User: The target is an ATP cone domain-containing protein from Eubacteriales, possibly just one domain of it: MKVTKRDGRIQDFDKNKIKVSIMRASDDAKIPLNTSDIENITDSILKEMPEKDVVEVIEIHKVAIKVLKDFGFNKIALLFDEASSLT

The starting binder is a nanobody (VHH): QVQLQESGGGLVQAGGSLRLSCAASGNTLSIYDMGWYRQAPGKEREFVASIDTNGSTNYADSVKGRFTISRDNAKNTVYLQMNSLKPEDTAVYYCAVDDPSLADWLRGPAYWGQGTQVTVSS

Co-folded model of the target and the binder:
Amino acid sequence: MKVTKRDGRIQDFDKNKIKVSIMRASDDAKIPLNTSDIENITDSILKEMPEKDVVEVIEIHKVAIKVLKDFGFNKIALLFDEASSLT
Amino acid sequence: QVQLQESGGGLVQAGGSLRLSCAASGNTLSIYDMGWYRQAPGKEREFVASIDTNGSTNYADSVKGRFTISRDNAKNTVYLQMNSLKPEDTAVYYCAVDDPSLADWLRGPAYWGQGTQVTVSS
Repeated sequence: MKVTKRDGRIQDFDKNKIKVSIMRASDDAKIPLNTSDIENITDSILKEMPEKDVVEVIEIHKVAIKVLKDFGFNKIALLFDEASSLT
Repeated sequence: QVQLQESGGGLVQAGGSLRLSCAASGNTLSIYDMGWYRQAPGKEREFVASIDTNGSTNYADSVKGRFTISRDNAKNTVYLQMNSLKPEDTAVYYCAVDDPSLADWLRGPAYWGQGTQVTVSS
């Protein structure tokens, strides 16, 4: 699977970038997640992603926010969204 | 804090070759993807080449077959071998470190070097 970046370039998908973003958002929220929590959230994001050979970063971002809310991590989802904002 | 220092730029005749080096601080190369970008006068900075931690490379179409990115993790150094240089390759060349988070895909590299000038004469 590949990803279309915001600038239009295509790169190999790297799920570790998702994990790092979740970890940073949980630290910012003062709600520490262990490795198992981060793995489970990441796996759920991967399962809910569109079945395409190439996905856009905006699609990944939207799915990640939804999954974080589904797990009950609303503050983490908010800070994740703010950290990934264009502005 | 990541510090990047480019070297190896200079003046070269068309058809010639140069090798750029990017020395990184600490253990940067073993954990970060890296790339080369360039900016010609009056133009926007553009992507040239990238290499990930697994050794996978990507190139802009304008440099494919002429430029080769490589890395030496023991020396914490990334290289750009530039062959068959053309006047349109004239630019300031920057090395950059990708952000390990989604910010990389959204906003681009986390850290930039100071740049090294490459000038290709006819």

Where do they meet?

Model: Every structure and binding effect here is computed, not measured. Numbering is sequential along each chain rather than by an antibody scheme.

The nanobody mainly uses its CDR3 loop, residues D99 to R107. This lies along the target helix carrying K17, I18, V20, S21 and R24, and reaches nearby nonpolar target residues, including V3, F13, V57, I60 and F80. The binder's framework residue F47 rests against target R9.

User: What does L102→E do in the first trial?

Model: Predicted binding is greatly reduced. This CDR3 leucine nestles against target K17, I18, S21 and F80, while its backbone hydrogen-bonds to K17 and S21. The glutamate variant cannot be placed reliably, probably because burying a charge beside I18 and F80 is costly.

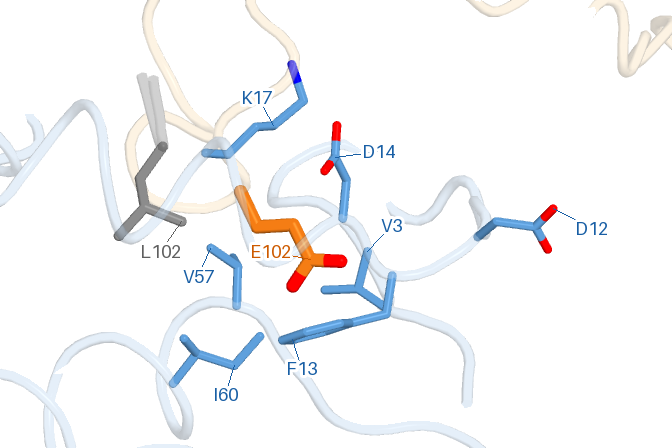
L102→E laid onto the earlier pose, with the old side chain gray, the new one orange and target residues, including F13, K17 and I60, blue. Each close-up shows one of several predicted models, with close polar atoms joined by dashes; the discussion ignores those that don't recur across predictions.

User: And D99→R?

Model: Predicted affinity is much lower. In CDR3, D99 forms a salt bridge with target R24 and a backbone hydrogen bond to target K17. Arginine would put a positive charge beside both, which may explain why no dependable pose emerges.

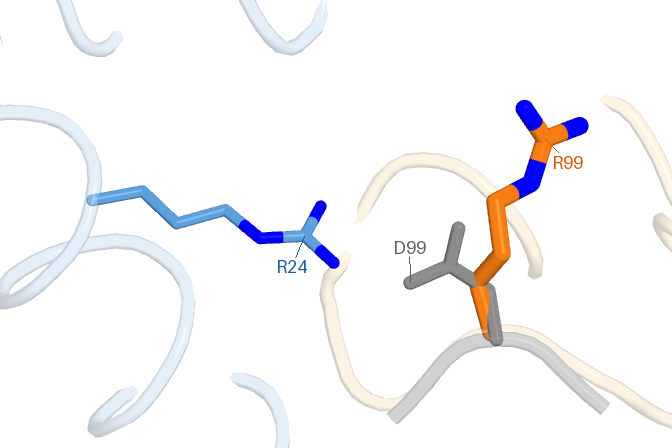
D99→R beside target R24.

User: How does L102→H fare?

Model: The modelled interface deteriorates sharply, and the binder's placement is uncertain. Histidine need not be charged, but its flat, polar ring is presumably a poor substitute for leucine against target I18 and F80.

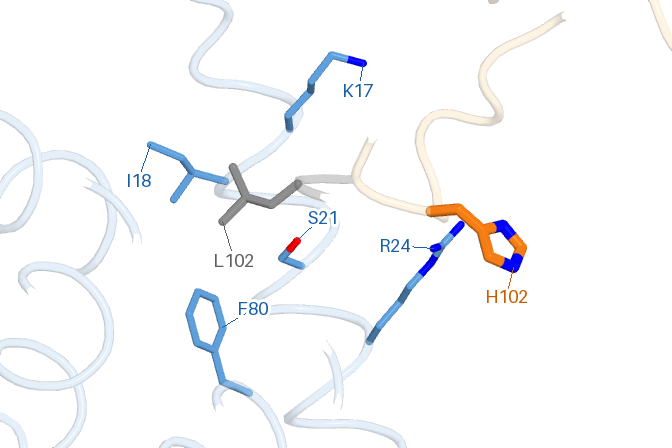
L102→H overlaid on the earlier pose, with target I18, S21 and F80.

User: What about D99→Q?

Model: Predicted binding is strongly reduced, with no trustworthy pose. Glutamine can hydrogen-bond but cannot reproduce the salt bridge to target R24. Together with the arginine result, this suggests that aspartate's negative charge matters, perhaps along with its short reach.

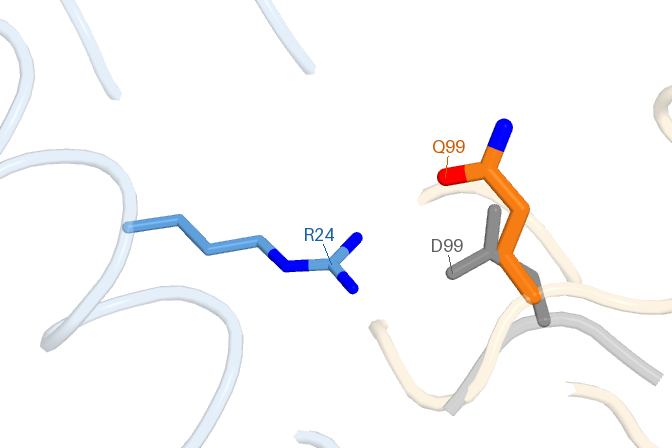
D99→Q next to target R24.

User: What happens with D104→E?

Model: Predicted affinity is lower. D104, in CDR3, lies against target K17 and forms a salt bridge with it. Glutamate keeps the charge and adds a methylene, so charge alone seems insufficient here. The extra length may fit poorly, but the variant's pose is too uncertain to tell.

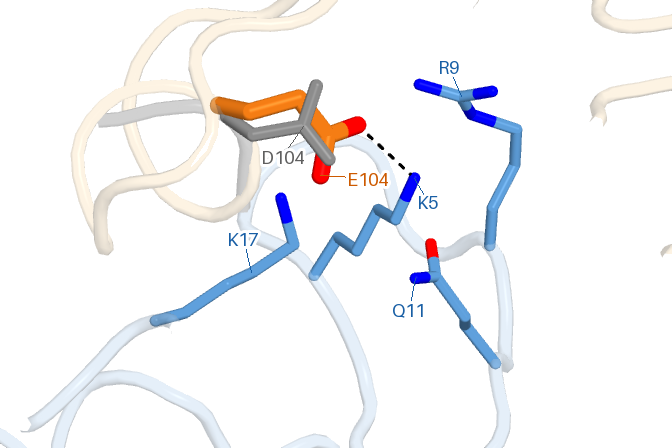
D104→E with target K5, R9, Q11 and K17.

User: And S101→F?

Model: Predicted binding is greatly reduced. This small CDR3 serine sits against target V20 and S21 and hydrogen-bonds to R24. Phenylalanine lacks the hydroxyl and probably crowds the helix, and the model finds no convincing arrangement for it.

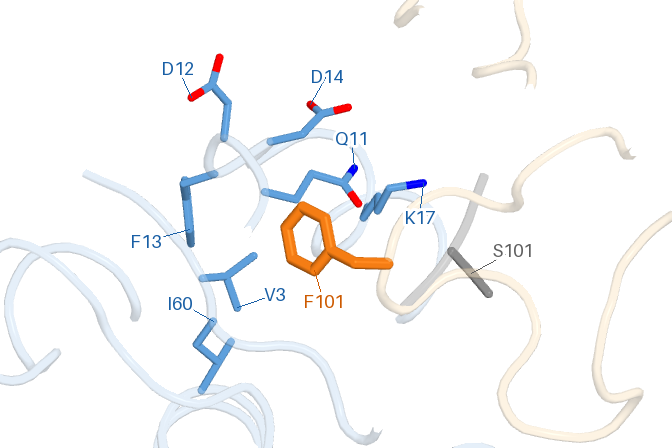
S101→F superimposed on the earlier pose, with target Q11, F13 and K17.

User: What does W105→R do?

Model: The modelled interface deteriorates severely. This CDR3 tryptophan contacts target V3, K5, F13, D14, K17, V57 and I60, and its backbone hydrogen-bonds to that of R6. The arginine variant has no reliable placement, plausibly because it trades a broad aromatic surface for a positive charge near lysines.

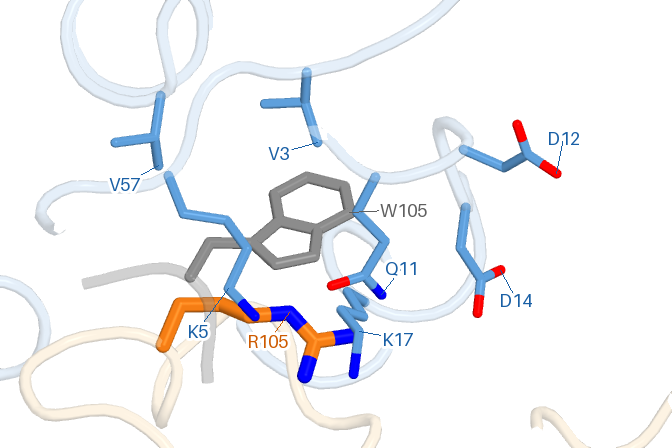
W105→R laid onto the earlier pose, with target V3, K5, K17 and V57.

User: How about W105→N?

Model: Predicted affinity is far lower, and the pose is unresolved. Asparagine is neutral but small and polar, so it probably cannot cover target V3, F13, V57 and I60 as the indole ring does.

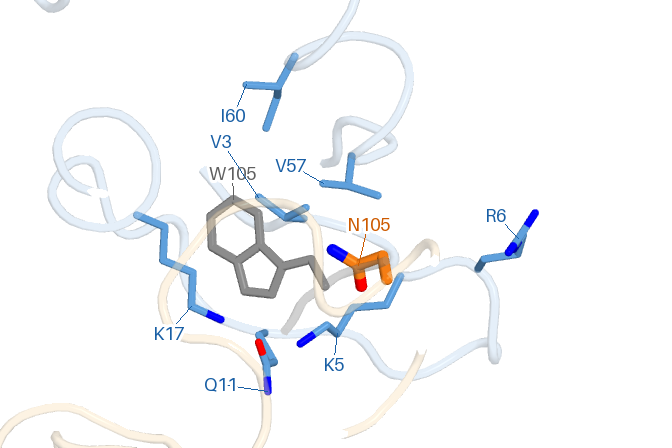
W105→N among target V3, K5, V57 and I60.

User: What comes of S101→E?

Model: Predicted binding is sharply reduced. Glutamate could in principle pair with target R24, serine's hydrogen-bond partner, but no credible pose supports that. As with phenylalanine, the space beside target V20 and S21 may be too tight.

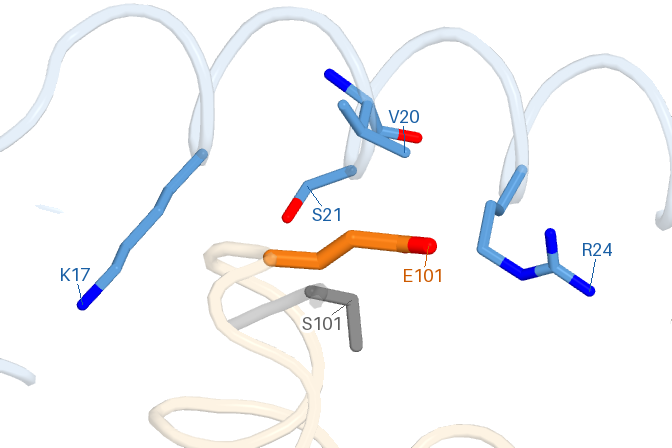
S101→E with target K17, V20, S21 and R24.

User: And L106→Q?

Model: The modelled interface deteriorates. Leucine at this CDR3 position touches target V57 and S84. Glutamine keeps V57 and exchanges S84 for target H61, while binder W105 gains a hydrogen bond to target Q11. These new contacts apparently do not make up for a more polar side chain against the valine.

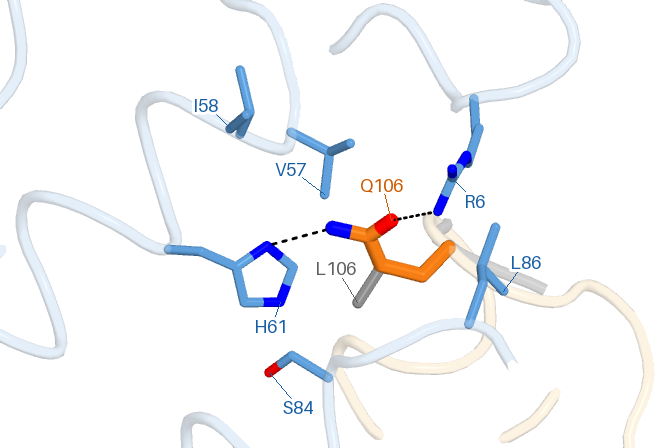
L106→Q with target V57, H61 and S84.

User: What is the effect of W105→K?

Model: Predicted affinity is much lower, so the starting nanobody remains the best design so far. The variant cannot be positioned with confidence. Lysine's thin, charged chain seems unable to replace tryptophan's broad packing, and target K5 and K17 may repel it.

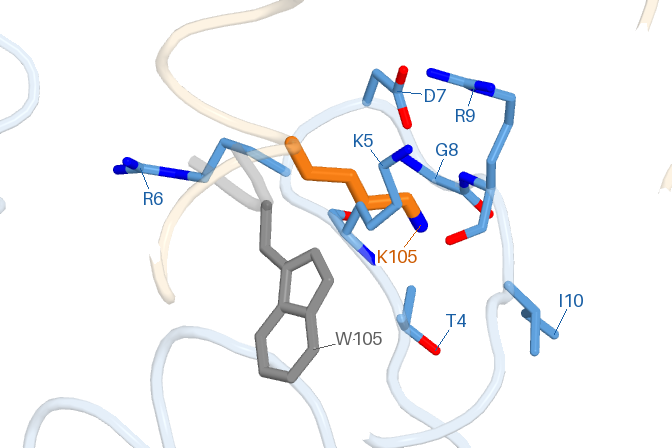
W105→K overlaid on the earlier pose, with target K5, R6, D7 and R9.

User: How does D104→G fare?

Model: Predicted binding is greatly improved, and this becomes the best design so far. The salt bridge from position 104 to target K17 disappears, and glycine makes no consistent contact of its own. However, binder D33 in CDR1 gains a salt bridge with K17 and a hydrogen bond to target Q11, and binder S56 in CDR2 gains a hydrogen bond to target D12. Binder D99 loses its backbone bond to K17, and P100 its packing against target V20.

Removing the side chain may give the loop room or flexibility to let the other CDRs engage. That would also fit the setback with the longer glutamate.

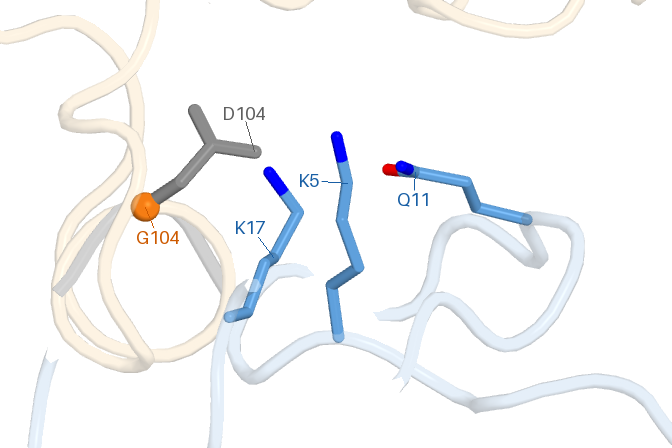
D104→G with target K5, Q11 and K17.

User: With G104 carried forward, what does D33→R do?

Model: The modelled interface deteriorates badly. The mutation removes the CDR1 carboxylate that engages target Q11 and K17, and no clear pose remains. Attraction to the lysine probably turns into repulsion.

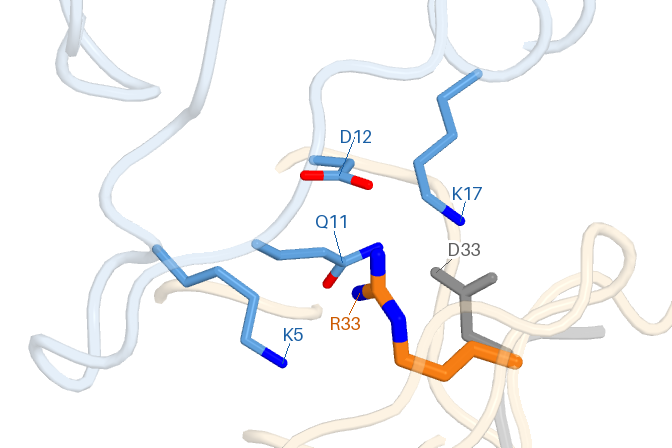
D33→R superimposed on the earlier pose, with target K5, Q11, D12 and K17.

User: What about D52→Q?

Model: Predicted affinity is higher, and the mutation joins G104 in the best design so far. D52, in CDR2, touches target Q11 but sits close to the like charge of target D12. Glutamine lies against both and hydrogen-bonds to the backbone of D12, so the gain likely comes from replacing repulsion with a favorable polar contact. Elsewhere, binder D99 regains its backbone bond to target K17, while hydrogen bonds from binder N58 to the target I10 backbone and from binder W105 to Q11 are lost.

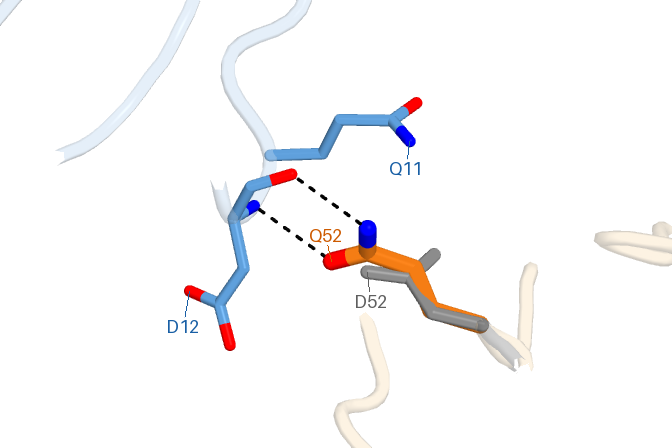
D52→Q beside target Q11 and D12.

User: On that design, what does W105→E do?

Model: Predicted binding is greatly reduced. Glutamate forms salt bridges with target K5 and K17, hydrogen-bonds to Q11 and still touches V57. It gives up tryptophan's contacts with target V3, F13, D14 and I60, and the backbone bond to R6. Binder L102 picks up F13 and I60, but binder D33, D99 and S101 lose contacts. As the other replacements also suggest, polar interactions seem unable to substitute for a large ring filling this site.

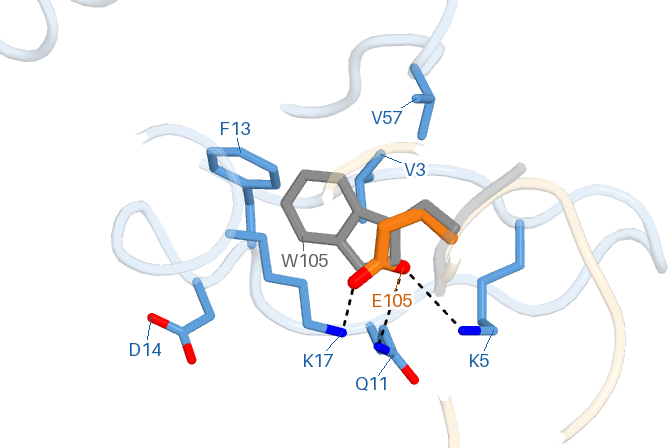
W105→E among target K5, Q11, F13, K17 and V57.

User: And S101→T?

Model: Predicted affinity is far lower. Threonine touches target V20, S21 and R24 but lacks serine's hydrogen bond to R24. The neighboring binder L102 loses its backbone bond to target K17 and its packing against I18 and S21, although binder W105 gains contact with target Q11. Even an added methyl group appears to displace the loop, consistent with the results for larger residues here.

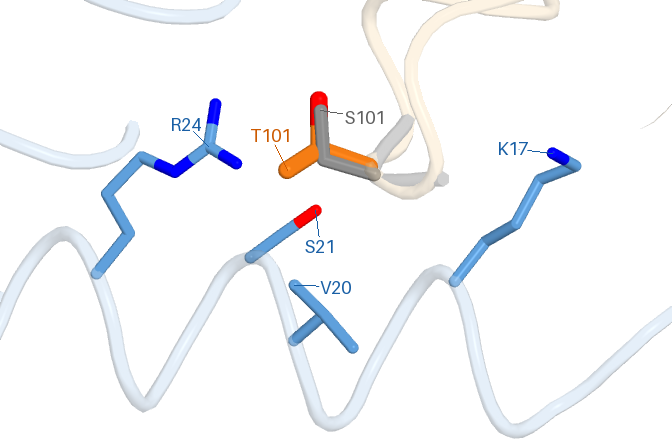
S101→T with target K17, V20, S21 and R24.

User: What happens with P100→W?

Model: The modelled interface deteriorates sharply. This CDR3 proline only grazes target N16, K17, V20 and R24, and the variant has no dependable pose, so the contacts do not explain the result. Proline may hold the loop's shape, or tryptophan may simply be too large.

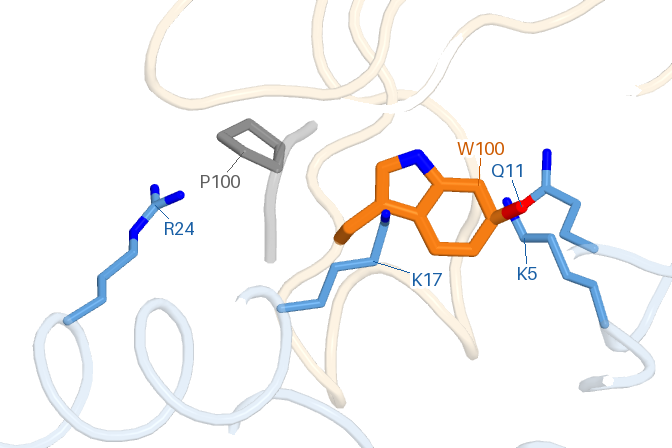
P100→W with target K5, Q11, K17 and R24.

User: Which design is best overall?

Model: The nanobody with D104→G + D52→Q has much better predicted binding than the start, and its interface is modelled with confidence. Its sequence is: QVQLQESGGGLVQAGGSLRLSCAASGNTLSIYDMGWYRQAPGKEREFVASIQTNGSTNYADSVKGRFTISRDNAKNTVYLQMNSLKPEDTAVYYCAVDDPSLAGWLRGPAYWGQGTQVTVSS

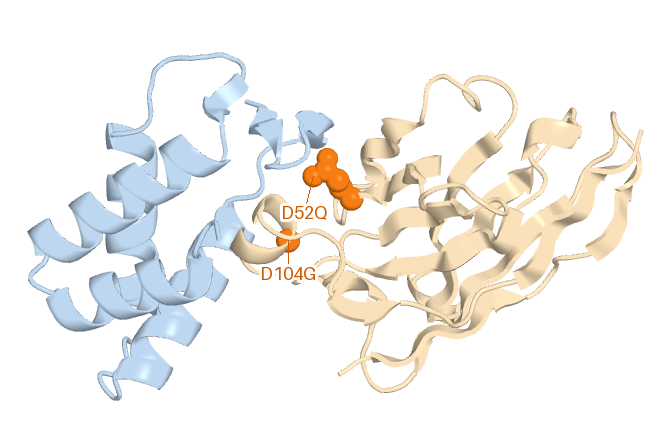
The whole final complex, with the target pale blue, the binder pale orange and the changes D104→G + D52→Q as orange spheres.

User: What does this target want from a binder?

Model: The predictions favor a nonpolar core in CDR3: a large aromatic at W105 against target V3, F13, V57 and I60, leucine at 102 against I18 and F80, and leucine at 106 against V57. In the rest of that loop they favor proline at 100, a small serine at 101 bonding to target R24, and glycine at 104.

Around the core, they favor acids facing the target's positive charges. Binder D33 pairs with K17, D99 with R24 and, though no trial probes it, D98 with K5. Near the acidic target D12 they favor neutral hydrogen-bonding groups, with binder Q52 joined in the final model by N54 and S56.

They argue against polar or charged replacements in the core, anything larger than serine at 101, tryptophan at 100, acids at 52 or 104, and giving up the acids at 33 or 99. A salt bridge alone is no guarantee of better predicted binding, since its value depends on how the rest of the interface fits.